# Side-chain chemistry of a minibinder against 3-isopropylmalate dehydratase

The site on 3-isopropylmalate dehydratase poses a mixed chemical problem. Its helices expose aliphatic and aromatic side chains among charged groups, and a neighboring strand offers backbone hydrogen bonds. A binder has to cover the nonpolar surface while leaving the polar groups with either a partner or access to water. The structures and binding effects described here all come from computation, and none has been measured.

Target sequence: MKRYIVDNEGNLLEVTDLKAAIFQVAMYLTYEIKNPTKEEEAFHKKRLSYWKDIYSKLVILKQDADKATAIN

Starting minibinder, 85 residues: MSKKLTREEIEKELEKIKKKIEKEKDPEKKAALERGYKVLLEALEMGLDYESAADIGGYVASIPESELPKEENNQKEFRKFIKIQ

Folding the sequences together gives this model.
Amino acid sequence: MKRYIVDNEGNLLEVTDLKAAIFQVAMYLTYEIKNPTKEEEAFHKKRLSYWKDIYSKLVILKQDADKATAIN
Amino acid sequence: MSKKLTREEIEKELEKIKKKIEKEKDPEKKAALERGYKVLLEALEMGLDYESAADIGGYVASIPESELPKEENNQKEFRKFIKIQ
């Protein structure tokens, strides 16, 4: 069964390893830059927003996958 | 065969984790536990069951700061688990 999300840039992403993707993105949410320049801070905020969006969509996929397994 | 904890049971588990963090004396291990707790809470807020959220939190808590991914590598590493269509 193939699983997909659409990111906030409009890309259709096939999720080939849902658990691993969730784990990796969860780590990205914890990354912090020490003493960032103004440019680094702006870039970091943009990337964090992207990864938070991905994380929420992967969690929804996880919930849907768990419901399908539990029903069977 | 769902192991769904009640809200009260989840609150008890969260308190245990908070106390573990408070008692941790190694600042690097304490910071790792805090990172795991943060992502656990975020997963719960999104509606994931506690067992799954705790699994994510435990994974993140096992990663020392020196092994955290840097932003310049995040997209490349993420592509190991996804394909752009």

The binder meets the site with its second, third and fourth helices, the loops between them and a short terminal strand. Each candidate is made from the running best, initially the starting design, and is compared with it.

## Ile56 to Arg

Mutating Ile56 to Arg in the binder's third helix makes predicted binding much weaker. The isoleucine rests against target Ile22 and Phe23, whereas the arginine candidate cannot be placed reliably on the target. A long, charged side chain probably suits this nonpolar patch poorly, since it would shed water without gaining a countercharge. Ile56 stays.

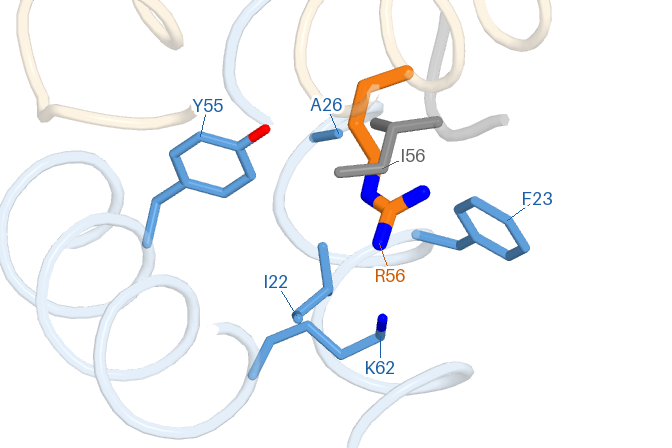
Ile56 to Arg near target Ile22, Phe23 and Ala26, with the old side chain in gray, the new one in orange and target residues in blue. In every panel, a dashed line is a polar contact in that particular model; the description keeps to bonds found in a majority of the models.

## Phe81 to Met

With Phe81 to Met, at the end of the fourth helix, predicted binding is essentially unchanged. Methionine keeps the backbone hydrogen bonds to target Thr16 and Asp17 and still covers Ala20, Ala21 and Gln24. Packing against target Asp17 is lost, as is that of binder Lys83 against target Thr16. A flexible nonpolar chain seems able to stand in for the ring, but it brings no advantage and is not adopted.

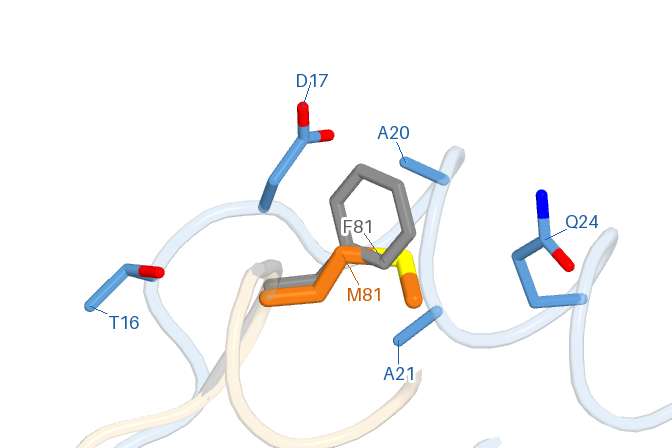
Phe81 to Met, with target Thr16, Asp17, Ala20, Ala21 and Gln24.

## Phe78 to Asn

Computed binding goes down with Phe78 to Asn, also in the fourth helix. The phenyl ring lies against target Val25, Trp51 and Ile54, and the residue has a backbone-mediated hydrogen bond with target Tyr28. The new complex is too uncertain for its contacts to be read, but a small, polar amide is likely a poor filler for this hydrophobic space. The binder keeps Phe78.

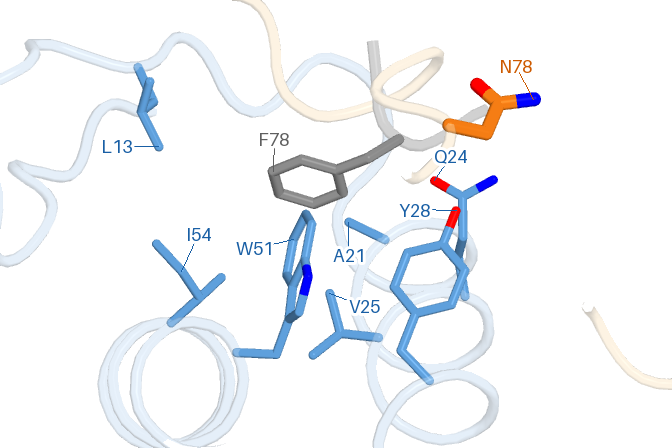
Phe78 to Asn among target residues including Val25, Tyr28, Trp51 and Ile54.

## Arg35 to Tyr and Gln75 to Lys

Arg35 to Tyr in the second helix, combined with Gln75 to Lys in the fourth, is computed to be unfavorable. Tyrosine preserves arginine's contact with target Thr30 and adds a hydrogen bond to its backbone. Lysine gives up glutamine's hydrogen bond to target Arg47 and leans on target Trp51 instead. A positive charge near that arginine may be costly, although contacts also shift elsewhere and neither mutation is tested alone. Both are dropped.

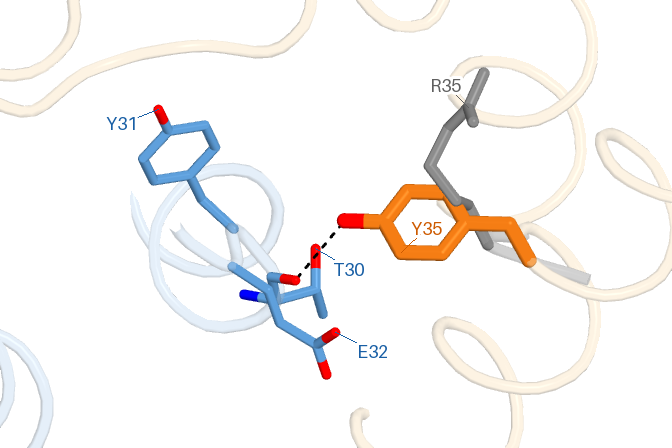
Arg35 to Tyr beside target Thr30, Tyr31 and Glu32, with the old binder superimposed on the new pose.

## Ala43 to Gln and Ile56 to Val

When Ala43 to Gln in the second helix accompanies Ile56 to Val in the third, predicted affinity decreases sharply. The alanine only grazes target Tyr55, while the isoleucine covers target Ile22 and Phe23. No dependable arrangement emerges for the candidate. Glutamine might crowd its surroundings, and valine, one carbon smaller than isoleucine, might underfill the patch, but these effects cannot be separated. The running best stands.

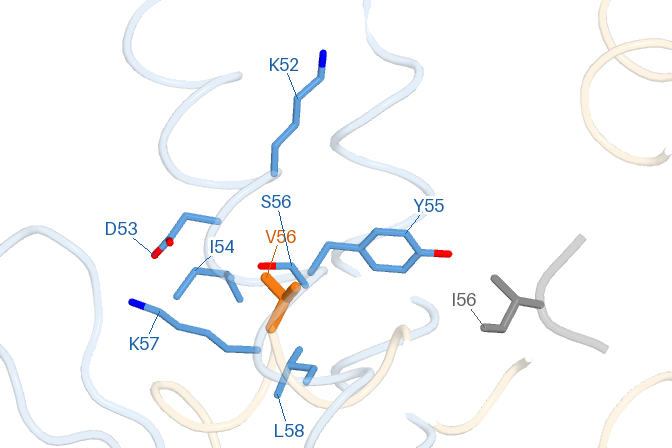
Ile56 to Val, with the candidate overlaid on the earlier design's pose and target Lys52 through Leu58 drawn.

## Leu68 to His

Leu68 to His, in the loop before the fourth helix, leaves predicted binding about the same. Leucine makes only marginal contact with target Thr30. Histidine lies against target Met27, Thr30 and Tyr31, and forms hydrogen bonds with Thr30 and the Met27 backbone. These added contacts bring no clear benefit, perhaps because they only repay the cost of taking a polar ring out of water. Leu68 is retained.

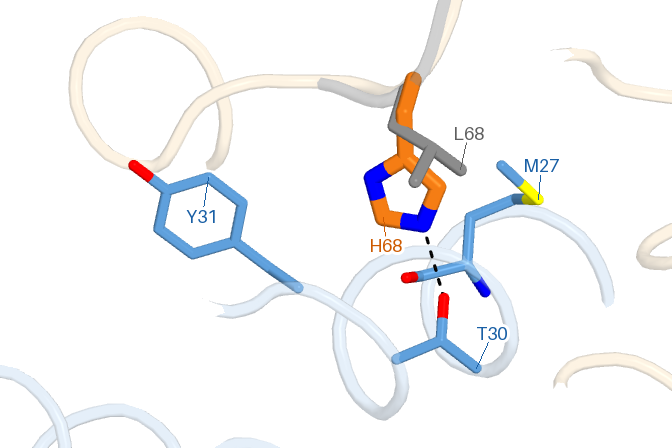
Leu68 to His, with target Met27, Thr30 and Tyr31.

## Phe81 to Leu

Predicted affinity holds roughly level with Phe81 to Leu in the fourth helix. Leucine still meets target Ala20, Ala21 and Gln24 and keeps the backbone hydrogen bonding to Thr16, though it loses the contacts with Asp17. Together with the methionine result, this suggests that the surface accepts several sizeable nonpolar shapes. The mutation is not carried forward.

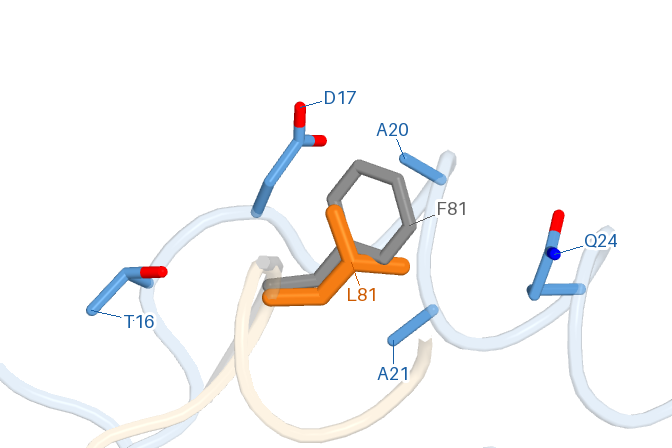
Phe81 to Leu beside target Thr16, Asp17, Ala20, Ala21 and Gln24.

## Gln75 to Asp and Phe81 to Tyr

With Gln75 to Asp and Phe81 to Tyr, both in the fourth helix, predicted binding is improved. Aspartate replaces a neutral hydrogen bond to target Arg47 with a salt bridge, while tyrosine reproduces the contacts of phenylalanine. Charge pairing is a plausible explanation, and it fits the decline of the candidate carrying Lys75, but neither mutation can be credited alone. Both enter the running best.

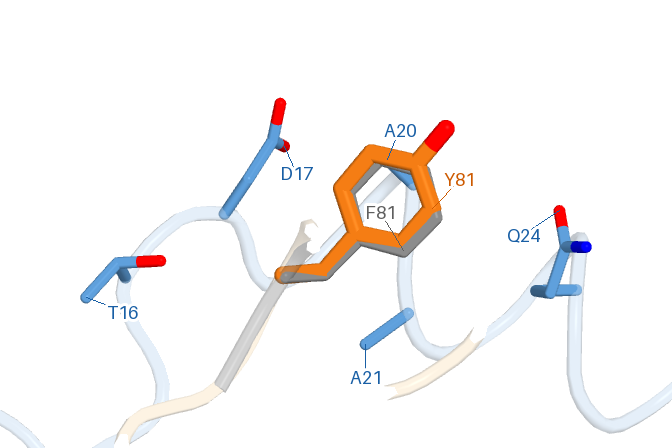
Phe81 to Tyr, with target Thr16, Asp17, Ala20, Ala21 and Gln24.

## Ser52 to Asp and Asp55 to Tyr

Pairing Ser52 to Asp with Asp55 to Tyr in the third helix makes predicted binding weaker. Where serine scarcely reaches target Lys62, aspartate forms a salt bridge with it, though close to the negative charge of target Asp66. At binder position 55, tyrosine keeps the contact with target Phe23 but exchanges a salt bridge to target Lys19 for a hydrogen bond and packing. The loss of that charge pair may outweigh any gain, and the candidate is set aside.

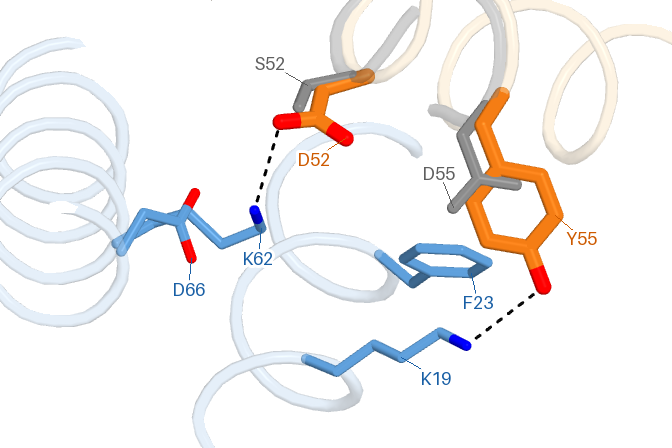
Ser52 to Asp and Asp55 to Tyr, with target Lys19, Phe23, Lys62 and Asp66.

## Tyr59 to Met and Ile63 to Glu

Computed binding goes down steeply with Tyr59 to Met in the third helix and Ile63 to Glu in the following loop. In the running best, the tyrosine covers target Phe23 and Met27, and the isoleucine also touches Met27. The candidate has no trustworthy modelled position. Removing an aromatic ring, bringing a carboxylate to nonpolar surface, or both could be responsible. Neither mutation is kept.

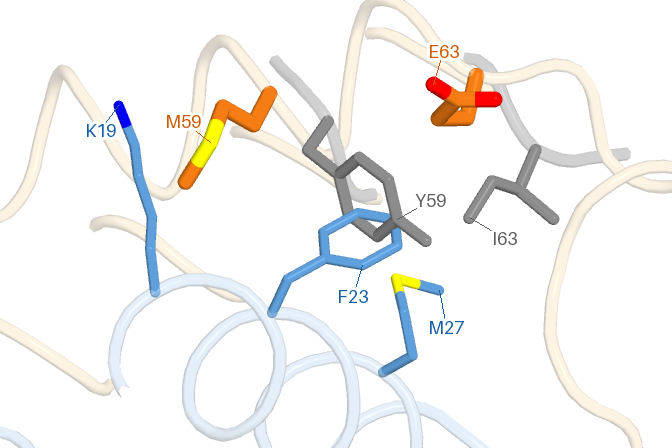
Tyr59 to Met and Ile63 to Glu near target Lys19, Phe23 and Met27.

## Ile63 to Leu and Asn74 to Phe

Ile63 to Leu in that loop, together with Asn74 to Phe in the fourth helix, is computed to be strongly unfavorable. Leucine maintains the contact with target Met27. Phenylalanine still touches target Tyr28 and Trp51 and reaches Gln24 and Val25, but asparagine's backbone-mediated hydrogen bond with Tyr28 disappears. That loss, or strain from either new shape, may matter, though the contacts do not explain so large a decline. Both mutations are discarded.

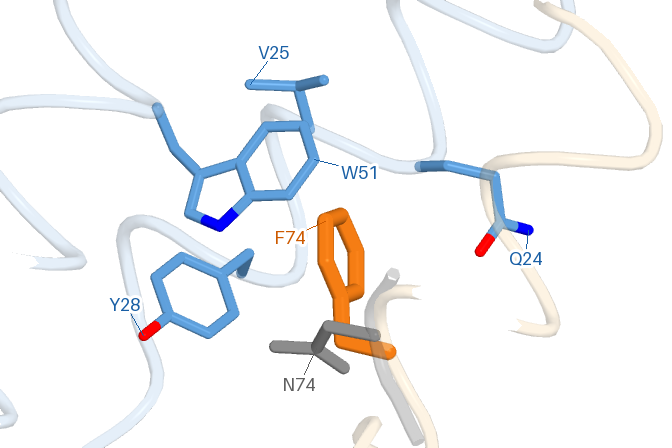
Asn74 to Phe, with target Gln24, Val25, Tyr28 and Trp51.

## Ser52 to Asp

With Ser52 to Asp alone in the third helix, predicted affinity increases. Serine's glancing contact with target Lys62 becomes packing and a salt bridge, which apparently outweigh the nearby like charge of target Asp66. Elsewhere, binder Asp49 no longer sits close to Asp66, binder Pro69 and Asn74 gain hydrogen bonds with target Tyr31, and binder Gly47 loses its bond to target Gln63.

The mutation joins the running best. Because the earlier pair was built on the same parent, this result points to Asp55 to Tyr as its damaging member.

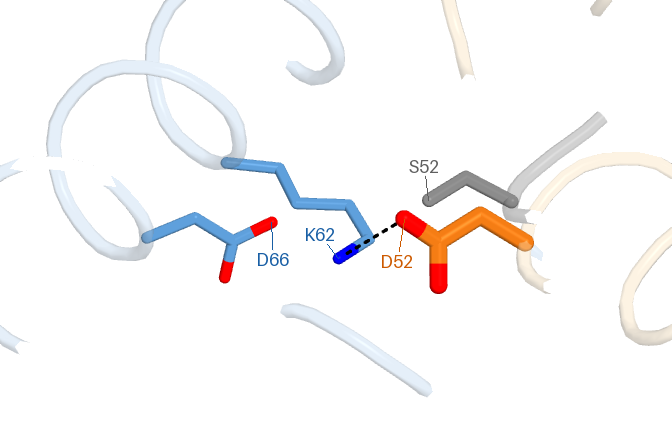
Ser52 to Asp beside target Lys62 and Asp66.

## Tyr59 to Ala

Predicted binding is greatly reduced by Tyr59 to Ala in the third helix. In the running best, tyrosine lies against target Phe23 and forms a hydrogen bond with Gln24, whereas alanine keeps only a contact with Phe23. Binder Val60 and Ile63 now touch that ring too, while Ile56 loses target Ile22 and Val60 loses target Ala26. The large side chain thus seems to support the packing of its neighbors as well, and Tyr59 stays.

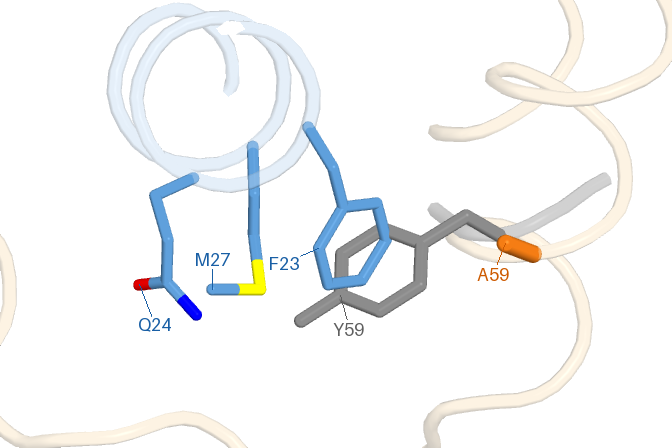
Tyr59 to Ala, with target Phe23, Gln24 and Met27.

## Val39 to Asn

Val39 to Asn, in the second helix, gives weaker predicted binding. Both side chains touch target Ala26, and asparagine adds a hydrogen bond to its backbone. Farther away, binder Glu65 gains a salt bridge with target Lys34, while binder Pro69 and Asn74 lose their contacts with target Tyr31. The new bonds may not compensate for burying an amide where a nonpolar group sat. The binder keeps Val39.

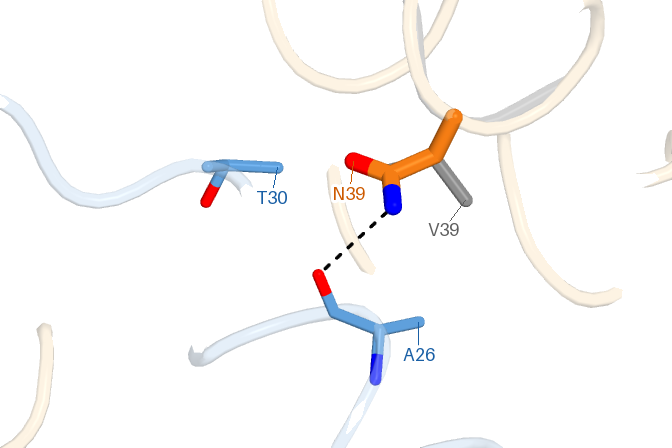
Val39 to Asn near target Ala26 and Thr30.

## Glu71 to Gln

After Glu71 to Gln in the fourth helix, predicted affinity decreases markedly. Glutamine retains the hydrogen bond to target His44 and the contact with Tyr31, but loses glutamate's packing against Phe43 and His44. The side chains are nearly the same size, so the missing negative charge is a likely cause, especially with target Arg47 nearby. That remains an inference, since Glu71 forms no salt bridge in the running best. Glutamate is retained.

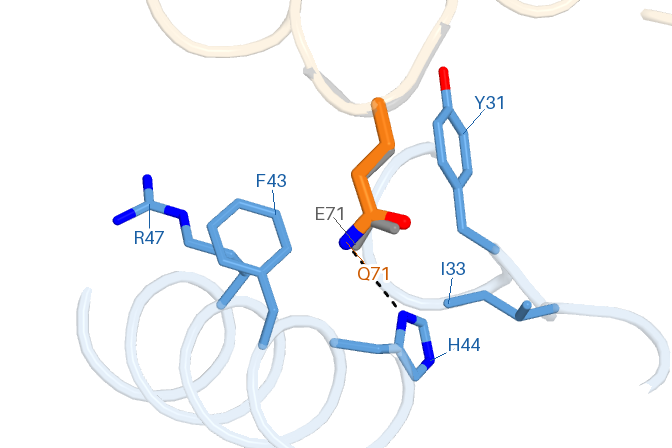
Glu71 to Gln, with target Tyr31, Ile33, Phe43, His44 and Arg47.

## Glu42 to Ala and Leu68 to Pro

For Glu42 to Ala in the second helix with Leu68 to Pro in the loop before the fourth, predicted binding is far weaker. The glutamate merely brushes target Leu29, while the leucine by now rests on target Met27 and Tyr31. The candidate's placement is too doubtful to interpret. Proline restricts the backbone and could distort the loop, although a contribution from alanine cannot be excluded. Neither is adopted.

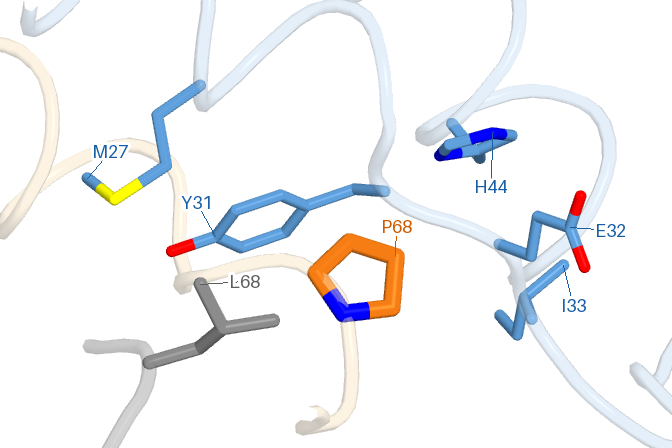
Leu68 to Pro, with the candidate overlaid on the earlier design's pose and target residues including Met27, Tyr31 and His44.

## Asn74 to Gln

Computed binding goes up with Asn74 to Gln in the fourth helix. Glutamine keeps the backbone-mediated hydrogen bond with target Tyr28 and the packing against Tyr28 and Trp51. It gives up the contacts with target Tyr31 and forms a hydrogen bond to Trp51, while binder Phe78 regains its bond with Tyr28. The extra methylene probably brings the amide to a more suitable partner, an interaction that the phenylalanine tried here cannot offer. The mutation is carried forward.

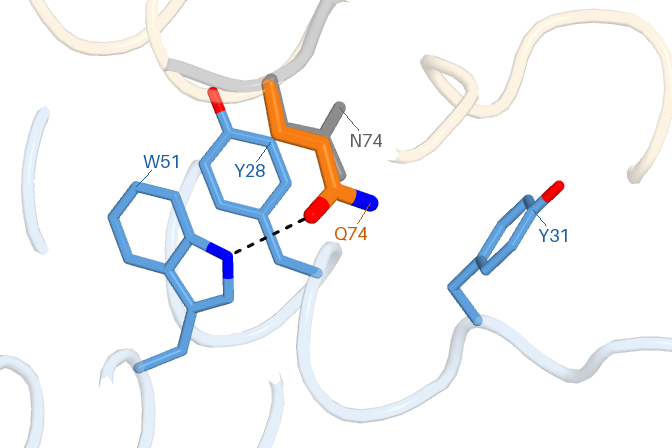
Asn74 to Gln, with target Tyr28, Tyr31 and Trp51.

## The resulting design and what the site favors

The overall best design carries Ser52 to Asp, Asn74 to Gln, Gln75 to Asp and Phe81 to Tyr. Its predicted binding is much stronger than that of the starting design, and its interface is modelled with confidence.

Final sequence: MSKKLTREEIEKELEKIKKKIEKEKDPEKKAALERGYKVLLEALEMGLDYEDAADIGGYVASIPESELPKEENQDKEFRKYIKIQ

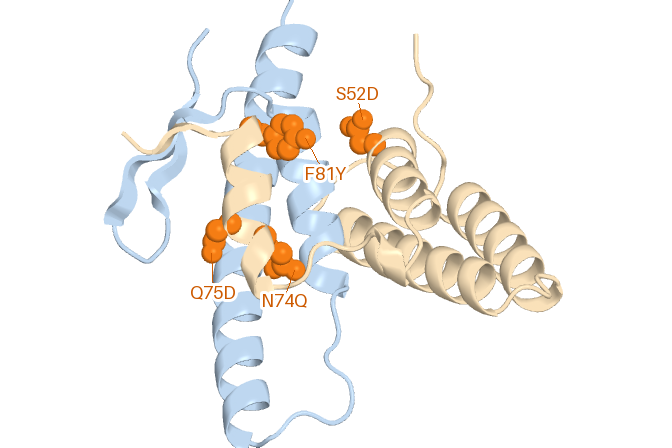
The whole final complex, with the target in pale blue, the binder in pale orange and side chains that differ from the start as orange spheres.

The predictions favor an intact hydrophobic center. Binder Ile56 and Tyr59 cover the patch around target Ile22 and Phe23, binder Val39 meets target Ala26, and binder Phe78 lies against target Val25, Trp51 and Ile54. Binder position 81 is more permissive, accepting aromatic or large aliphatic side chains beside the terminal strand, which pairs with the target's backbone.

Around this center, the predictions favor acidic side chains facing the target's basic ones: binder Asp52 at Lys62, Asp55 at Lys19, Glu71 near His44 and Arg47, and, on the evidence of a paired mutation, Asp75 at Arg47. At binder position 74 they prefer an amide long enough to form a hydrogen bond with target Trp51. They argue against putting polar or charged groups on the nonpolar patches, truncating Tyr59 or neutralizing the acids at positions 55 and 71. Lys75, Phe74 and Pro68 in the binder also warrant caution, although each is tested only alongside another mutation.